Biochemist: The target is a HEAT repeat-containing protein from Bacteroidota.

Target sequence: MTRKELLDLIVSWENLPLLVQEIQTNPEKLKLLFELTFKSNHPKSWRAAYIVDKINDNHPELIDPFIPQIIFSLKTETSSSKKRHYLKLISQHKFSPKHHAFLMDYSLNCFTSAGEPVAIRVHALQILFNISEQEPDLKPELLSVIEHELELHATAGITSRGKKLARMLAKQIARS

Starting minibinder: MRREDDELEAEIEAFLDEIGASEIVRDFMRSYMRNIIKNGNGSVSPQDILEAHKASLRARARRR

Modelled complex:
């Protein structure tokens, strides 16, 4: 199967469950799906990121090896839809400490931007929390930032996750 | 960079020194404040945001 053939199937948007099944059972098709996600400029190429996200829901082990490439692609991604899927995927996987500086800055920018979609802000917040699990010195500062952002830019979606993570951070800080 | 931003950055560094911040905490607070300055924050100034964080972190230290 060629990259163009897979793109045509994704663009048709027909029999999506079958397409997901075929890709998740074939490592070469999964590799092509990621190539389309990262490199295609087709207006509907965001559908490749959506399929990656659907595979991740049931088979995160298949996505895990690609997390470094997803982080790299995030640096230059301009599609809001692809960006949302990338941040969700990163938030649900472990990543090397070498990515902490970039992900911290990127996630702070997303989280503190009231104009960003709620889903992007929620995923960014989760990434910051995950970094604080490996960098415990961040927990007091992250807690302060969460509390302040909830006072300034609260929506229902941000408030729910923000309060949960703030309670977890406060408990963790008290035990240290 | 505006003169107010330079003064705010100096104030951030002084606070980080006061609390004995680790390298990762310094990077975090620098990034956070730069993003607040860049993105704006409605009617709340970056200076007021910094003062709120100082107050929160000092109060949290006293509770430990």
């Amino acid at each position: 199967m060629t990259r163009k053939e897979l793109l045509d199937l994704i663009v048709s948007w027909e029999n999506l469950p079958l397409l997901v099944q075929e890709i998740q059972t074939n490592p070469e098709k999964l590799k092509l799906l990621f190539e389309l996600t990262f490199k295609s400029n087709h207006p509907k190429s965001w559908r490749a990121a959506y399929i990656v996200d659907k595979i991740n829901d049931n088979h995160p082990e298949l996505i895990d090896p690609f997390i470094p490439q997803i982080i790299f692609s995030l640096k230059t991604e301009t599609s809001s839809s692809k960006k949302r899927h990338y941040l969700k995927l990163i938030s649900q996987h472990k990543f090397s400490p070498k990515h902490h500086a970039f992900l911290m800055d990127y996630s702070l920018n997303c989280f503190t931007s009231a104009g960003e979609p709620v889903a992007i802000r929620v995923h960014a917040l989760q990434i910051l929390f995950n970094i604080s699990e490996q960098e415990p010195d961040l927990k007091p500062e992250l807690l302060s930032v969460i509390e302040h952002e909830l006072e300034l830019h609260a929506t229902a979606g941000i408030t729910s996750r923000g309060k949960k993570l703030a309670r977890m951070l406060a408990k963790q800080i008290a035990r240290s | 960079m505006r003169r107010e931003d330079d003064e705010l950055e100096a104030e951030i560094e002084a606070f980080l020194d006061e609390i004995g911040a680790s390298e990762i905490v310094r990077d975090f607070m620098r990034s956070y404040m730069r993003n607040i300055i860049k993105n704006g924050n409605g009617s709340v100034s970056p200076q007021d945001i910094l003062e709120a964080h100082k107050a929160s972190l000092r109060a949290r230290a006293r509770r430990r």

Structural biologist: Every structure and every effect on binding here comes from computation rather than experiment.

Biochemist: Does the first step, F28V with H53L, give the binder better affinity?

Structural biologist: No, predicted affinity is far poorer, and no reliable pose emerges. Binder F28 nestles among target M104, L108, L138, E141, L142 and V145, while binder H53 hydrogen-bonds to target S144. Valine may underfill that largely hydrophobic pocket, though either substitution could be responsible. The starting design remains the template, our best so far.

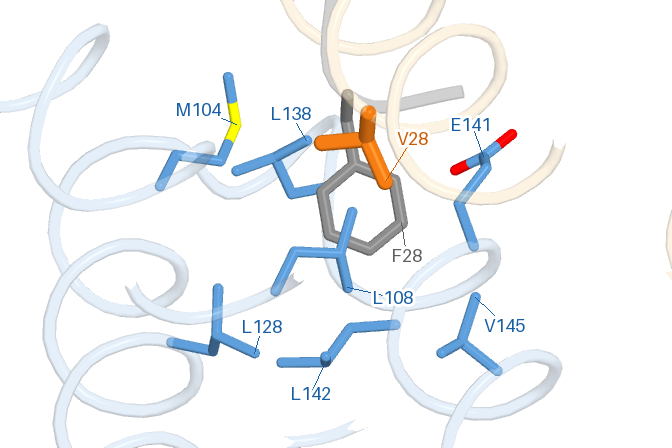
F28V is shown with target M104, L108, L138 and V145, with the old side chain gray, the new one orange and target residues blue. Only one of the repeated predictions is pictured each time, with dashes for its possible hydrogen bonds; a bond that most other predictions lack is treated as absent in the text.

Biochemist: Suppose someone swaps in G42R and H53M. Is that an upgrade?

Structural biologist: Yes, a predicted upgrade, and both enter the template. Loop G42 has no steady contact, whereas arginine forms a salt bridge with target E149 and hydrogen-bonds to H153 and the T112 backbone. Binder M53 gives up a hydrogen bond but still rests against target S144 and V145. Binder Y32 also gains a hydrogen bond to target E149. Neither substitution can take sole credit.

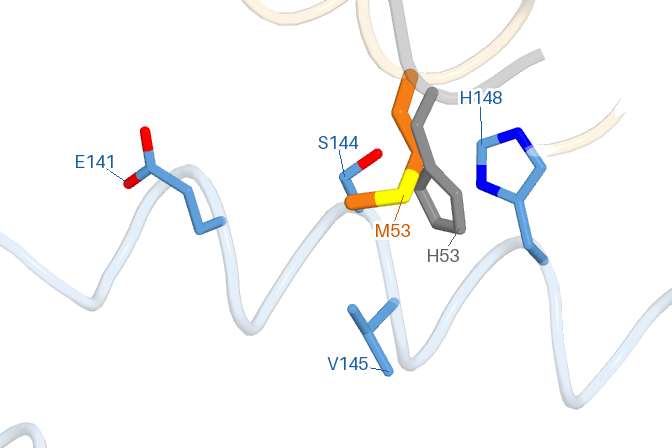
H53M is shown with target E141, S144, V145 and H148.

Biochemist: Is I24W with N41S an upgrade over the template?

Structural biologist: No, it's a large predicted downgrade. Tryptophan keeps isoleucine's contacts with target M104, E135 and L138 and adds H100 and A101, while serine loses only a faint touch on target H153. The contacts don't explain the drop.

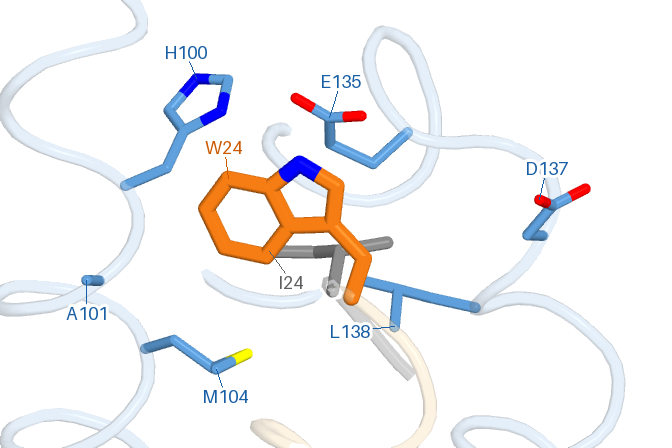
I24W is shown with target H100, A101, M104, E135 and L138.

Biochemist: What happens to affinity with S31R and I36N?

Structural biologist: Predicted affinity falls sharply, with no dependable placement. In the template's second helix, S31 hydrogen-bonds to target D105 and I36 leans on target T112. Arginine may be too bulky, or asparagine too polar.

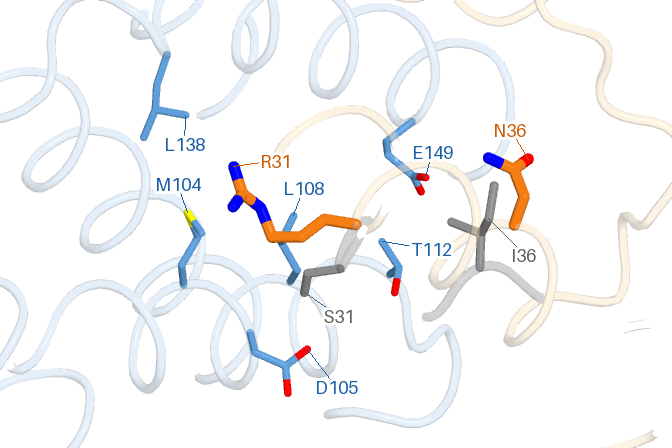
S31R and I36N are laid onto the earlier pose beside target D105 and T112.

Biochemist: How would I19H and N39H change the interaction?

Structural biologist: They are predicted to weaken it. Binder position 19 loses a glancing contact with target E141, while H39 preserves the hydrogen bonds to target T112 and the N109 backbone. The cost may lie elsewhere, as binder R34 loses its salt bridge to target D105.

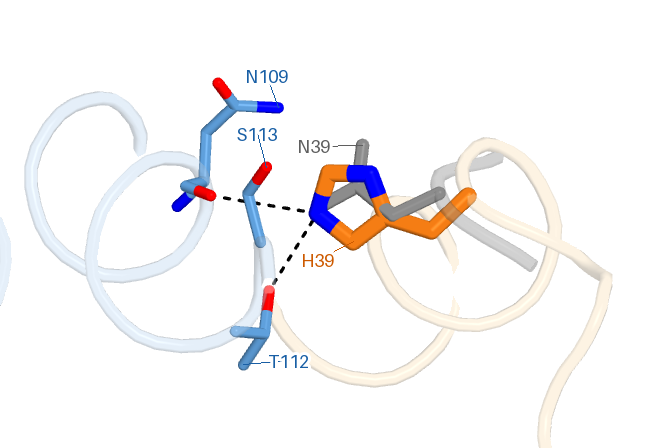
N39H is shown with target N109, T112 and S113.

Biochemist: Do N35A and A52G improve affinity?

Structural biologist: No, predicted affinity is about equal, so the template stays. Alanine gives up hydrogen bonds to target D105 and N109, and glycine loses a light touch on target H148. Those bonds seem dispensable, perhaps because water can replace them.

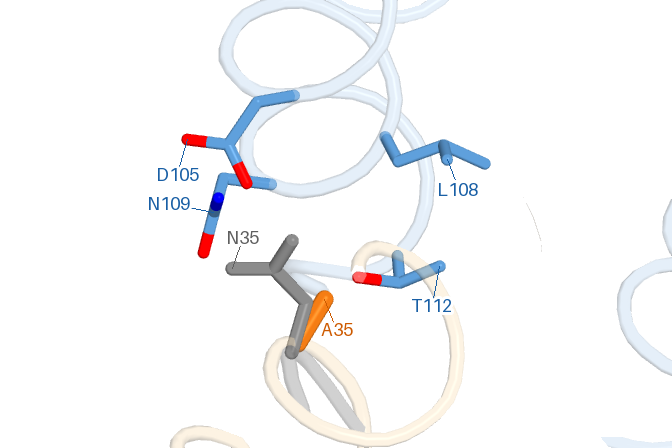
N35A is shown with target D105, L108, N109 and T112.

Biochemist: Suppose N35A comes with S56V instead. An upgrade?

Structural biologist: No, a large predicted downgrade. A35 trades hydrogen bonding for packing against target L108 and N109, and V56 settles on target S144, which serine only grazes. Meanwhile binder R42 loses its bonds to target T112, E149 and H153, which may contribute.

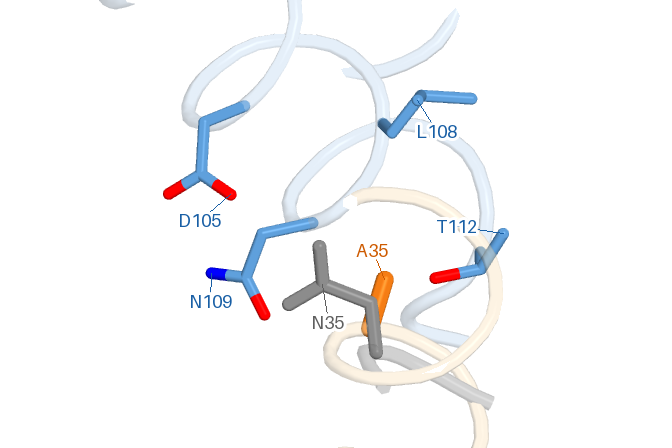
N35A appears beside target D105, L108, N109 and T112.

Biochemist: Is N35R with I49F an upgrade?

Structural biologist: No, modelled binding is much worse. Arginine touches target N109 without asparagine's hydrogen bonds, and binder position 49 switches from target L152 to H148. Binder I36 and N39 also lose contacts, suggesting a less well seated second helix.

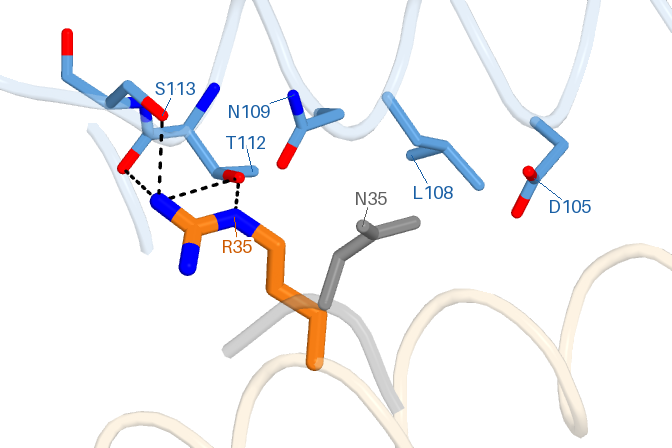
N35R is shown with target D105, N109 and S113.

Biochemist: Describe the change in affinity from F28D and M29L.

Structural biologist: Predicted affinity falls steeply, and the pose becomes uncertain. Aspartate would bring a negative charge into the target's greasy pocket beside E141, which is probably costly. Binder M29 also lies against target E141, so its replacement may matter too.

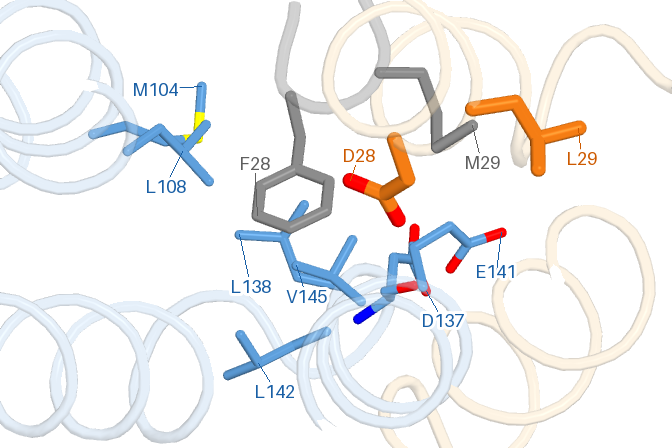
F28D and M29L are laid onto the earlier pose beside target L108, L138 and E141.

Biochemist: How would S56V with R60S change the interaction?

Structural biologist: They are predicted to strengthen it, and both join the template. Where serine only brushes target S144, valine packs against S144, V145 and H148, with a backbone hydrogen bond to S144. Binder S60 keeps arginine's contact with target P140 and adds a hydrogen bond to target E141. Since S56V fares badly alongside N35A, the accompanying substitution evidently matters.

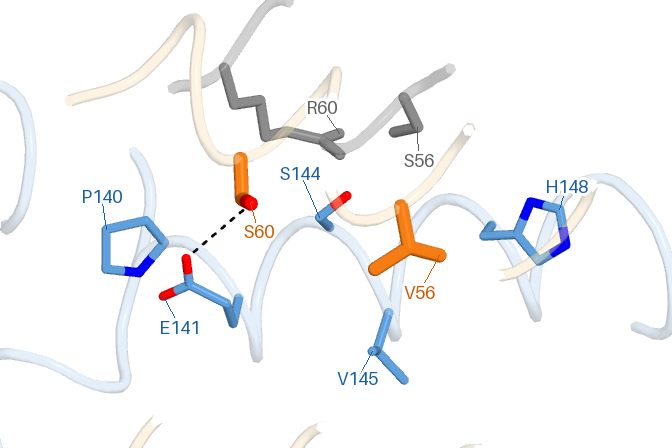
R60S and S56V are shown with target P140, E141, S144 and H148, the old binder laid onto the new pose.

Biochemist: Do M29A and I49D give better affinity than this template?

Structural biologist: No, far poorer predicted affinity. Alanine loses methionine's packing against target E141, while neither residue at binder position 49 makes steady contact. Lost packing is a plausible cause, but aspartate could also destabilize the binder's third helix.

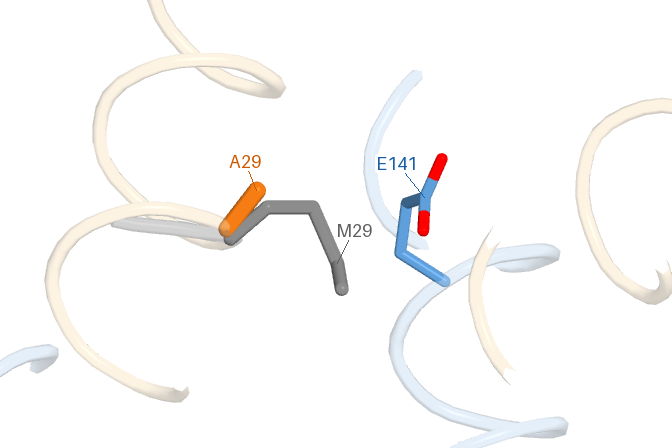
M29A is shown with target E141.

Biochemist: Suppose K38R and S60A go in. Would that be an upgrade?

Structural biologist: No, the prediction is more of a wash, and neither is kept. Lysine skims target N109, whereas arginine forms a salt bridge with target D105. Alanine retains packing on target P140 and E141 without serine's hydrogen bond. The effects may be small or may cancel.

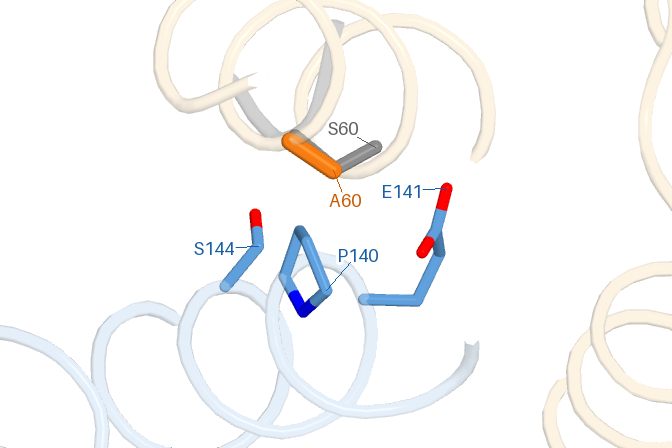
S60A is shown with target P140, E141 and S144.

Biochemist: Is I24S with V44L an upgrade?

Structural biologist: No, it's a predicted sideways move, leaving the template unchanged. Serine exchanges packing on target M104 and E135 for a hydrogen bond to E135 and contact with L138, apparently a fair trade. Binder position 44 has no steady contact either way.

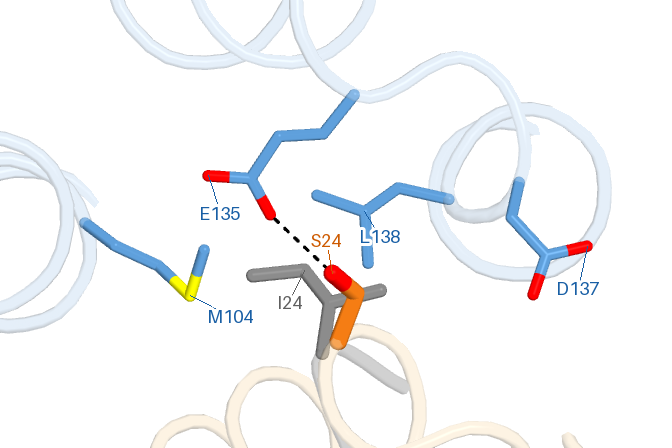
I24S is shown with target M104, E135 and L138.

Biochemist: How does affinity respond to K38S and A52E?

Structural biologist: Predicted affinity falls a long way. Serine loses a marginal contact with target N109, and glutamate, like alanine, hardly reaches target H148. Binder N35 loses its hydrogen bonds to target D105, but those seem dispensable, so the contacts offer no clear explanation.

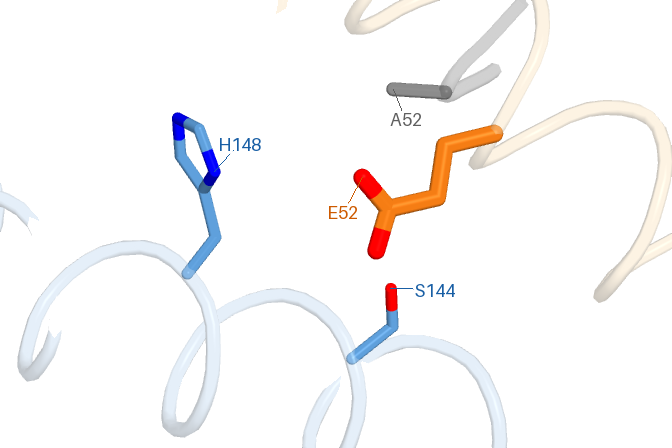
A52E is shown with target S144 and H148, the old binder laid onto the new pose.

Biochemist: How would D27E and F28Y change the interaction?

Structural biologist: They are expected to weaken it greatly. Glutamate makes fuller contact with target M104 than aspartate does, and tyrosine touches the same pocket residues as phenylalanine. Burying a hydroxyl without a partner may be the cost, though this step doesn't isolate it.

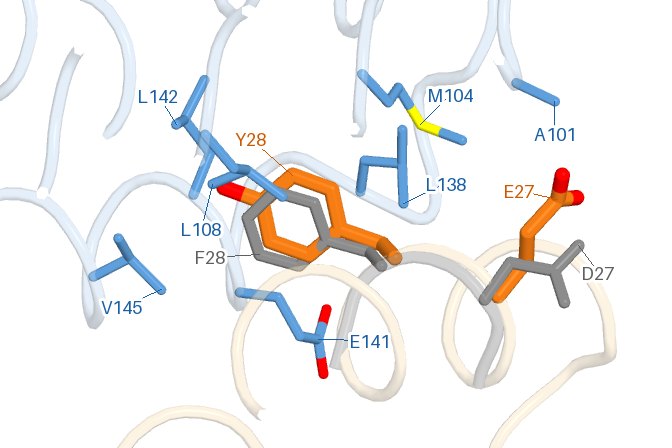
F28Y and D27E are shown with target M104, L108, L138 and L142.

Biochemist: Do S31A and I36V improve affinity?

Structural biologist: No, computed affinity is far poorer. Alanine touches target D105 but lacks serine's hydrogen bond, and the shorter valine loses target T112. The pose shifts, suggesting that one or both original residues help position the helix.

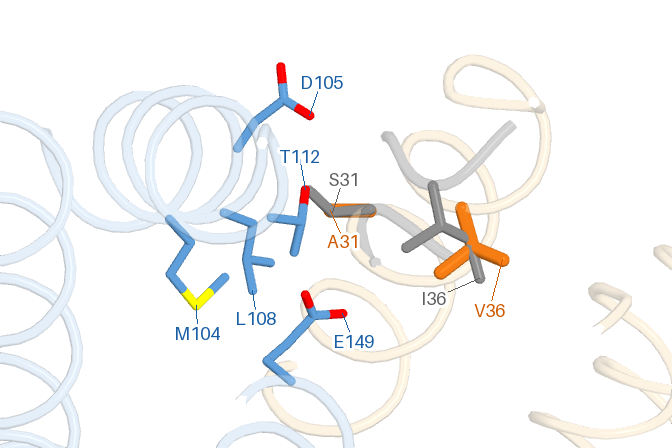
S31A and I36V are shown with target D105, L108 and T112.

Biochemist: Suppose someone swaps in F28P and V56A. An upgrade?

Structural biologist: No, a large predicted downgrade, without a trustworthy pose. Proline removes the pocket-filling aromatic ring and tends to break helices, while alanine offers less surface than valine to target S144, V145 and H148. Both could hurt.

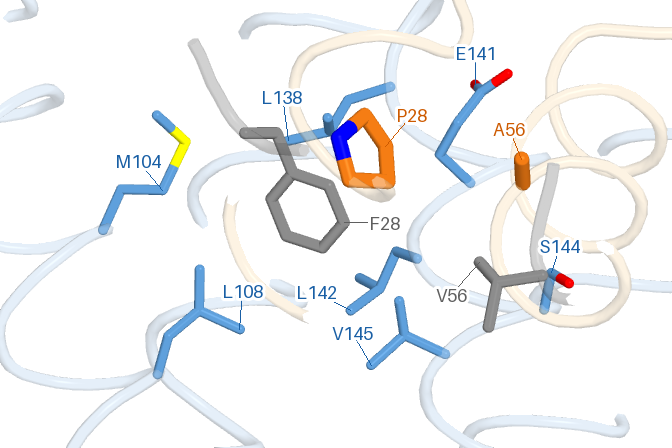
F28P and V56A are laid onto the earlier pose beside target L108, L138, S144 and V145.

Biochemist: Is M29S with V56S an upgrade over the template?

Structural biologist: No, it's a steep downgrade in modelled binding. S29 scarcely reaches target E141, and S56 replaces valine's packing with hydrogen bonds to target E141 and S144. Here, polar contacts apparently fail to make up for lost packing.

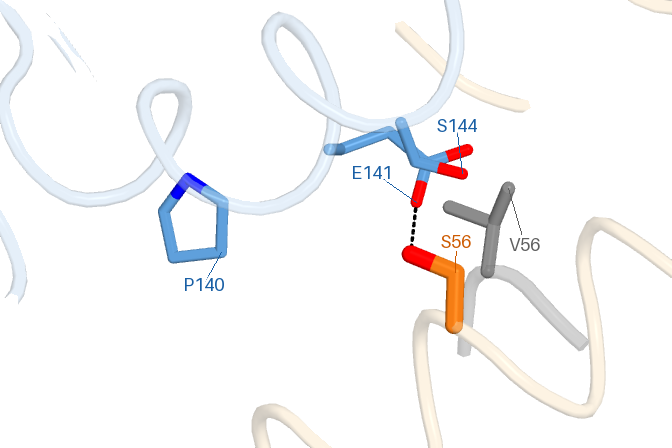
V56S is shown with target P140, E141 and S144, the old binder laid onto the new pose.

Biochemist: Describe the change in affinity from I24S with N35A.

Structural biologist: Predicted affinity holds steady, and the template stays. Serine again leaves target M104 and hydrogen-bonds to E135. Alanine sheds asparagine's hydrogen bonds but keeps its packing on target L108 and N109, which may suffice.

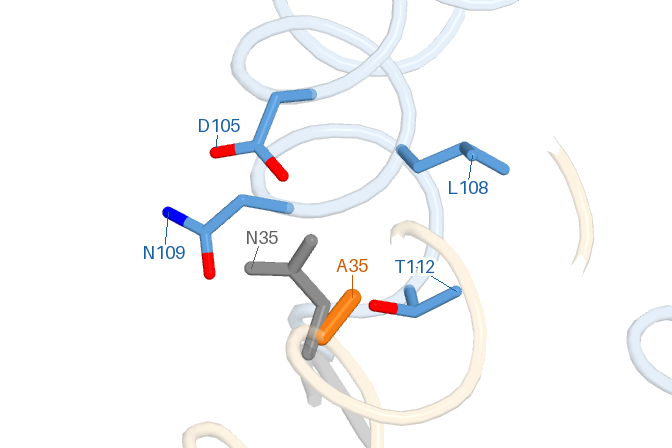
N35A is drawn with target D105, L108, N109 and T112.

Biochemist: Which design is best overall?

Structural biologist: The predictions favor the one carrying G42R, H53M, S56V and R60S: MRREDDELEAEIEAFLDEIGASEIVRDFMRSYMRNIIKNGNRSVSPQDILEAMKAVLRASARRR

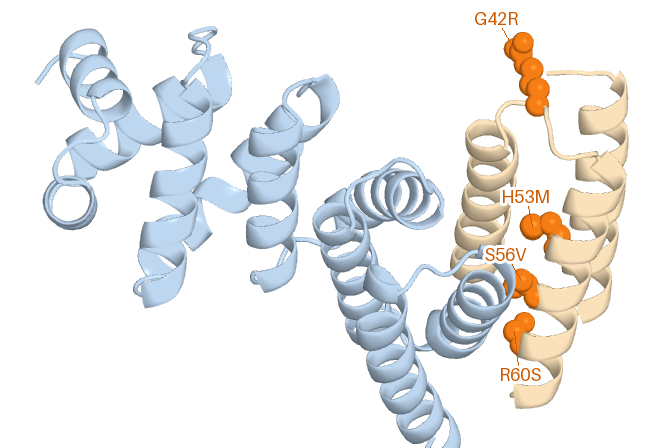
The final complex shows the target in pale blue, the binder in pale orange and side chains changed from the start as orange spheres.

Biochemist: What does this target want from a binder?

Structural biologist: The predictions favor phenylalanine at binder position 28, filling the target pocket around M104, L108, L138 and L142. Along the same binder helix, they favor M29 against target E141, a small hydrogen-bonding S31 at target D105, and hydrophobic I36 against target T112. Binder Y32 and N39 add packing and hydrogen bonds.

In the binder's third helix, they favor valine at 56, against target S144, V145 and H148, together with a small residue at 60. R42 with M53 is also favored, though neither keeps a steady contact in the final model. Binder positions 24 and 35 can tolerate serine and alanine, respectively.

Because substitutions come in pairs, individual blame is an inference. Still, the predictions argue against replacing binder F28, even with tyrosine, shortening M29, changing S31 and I36 together, or placing tryptophan at 24 or arginine at 35.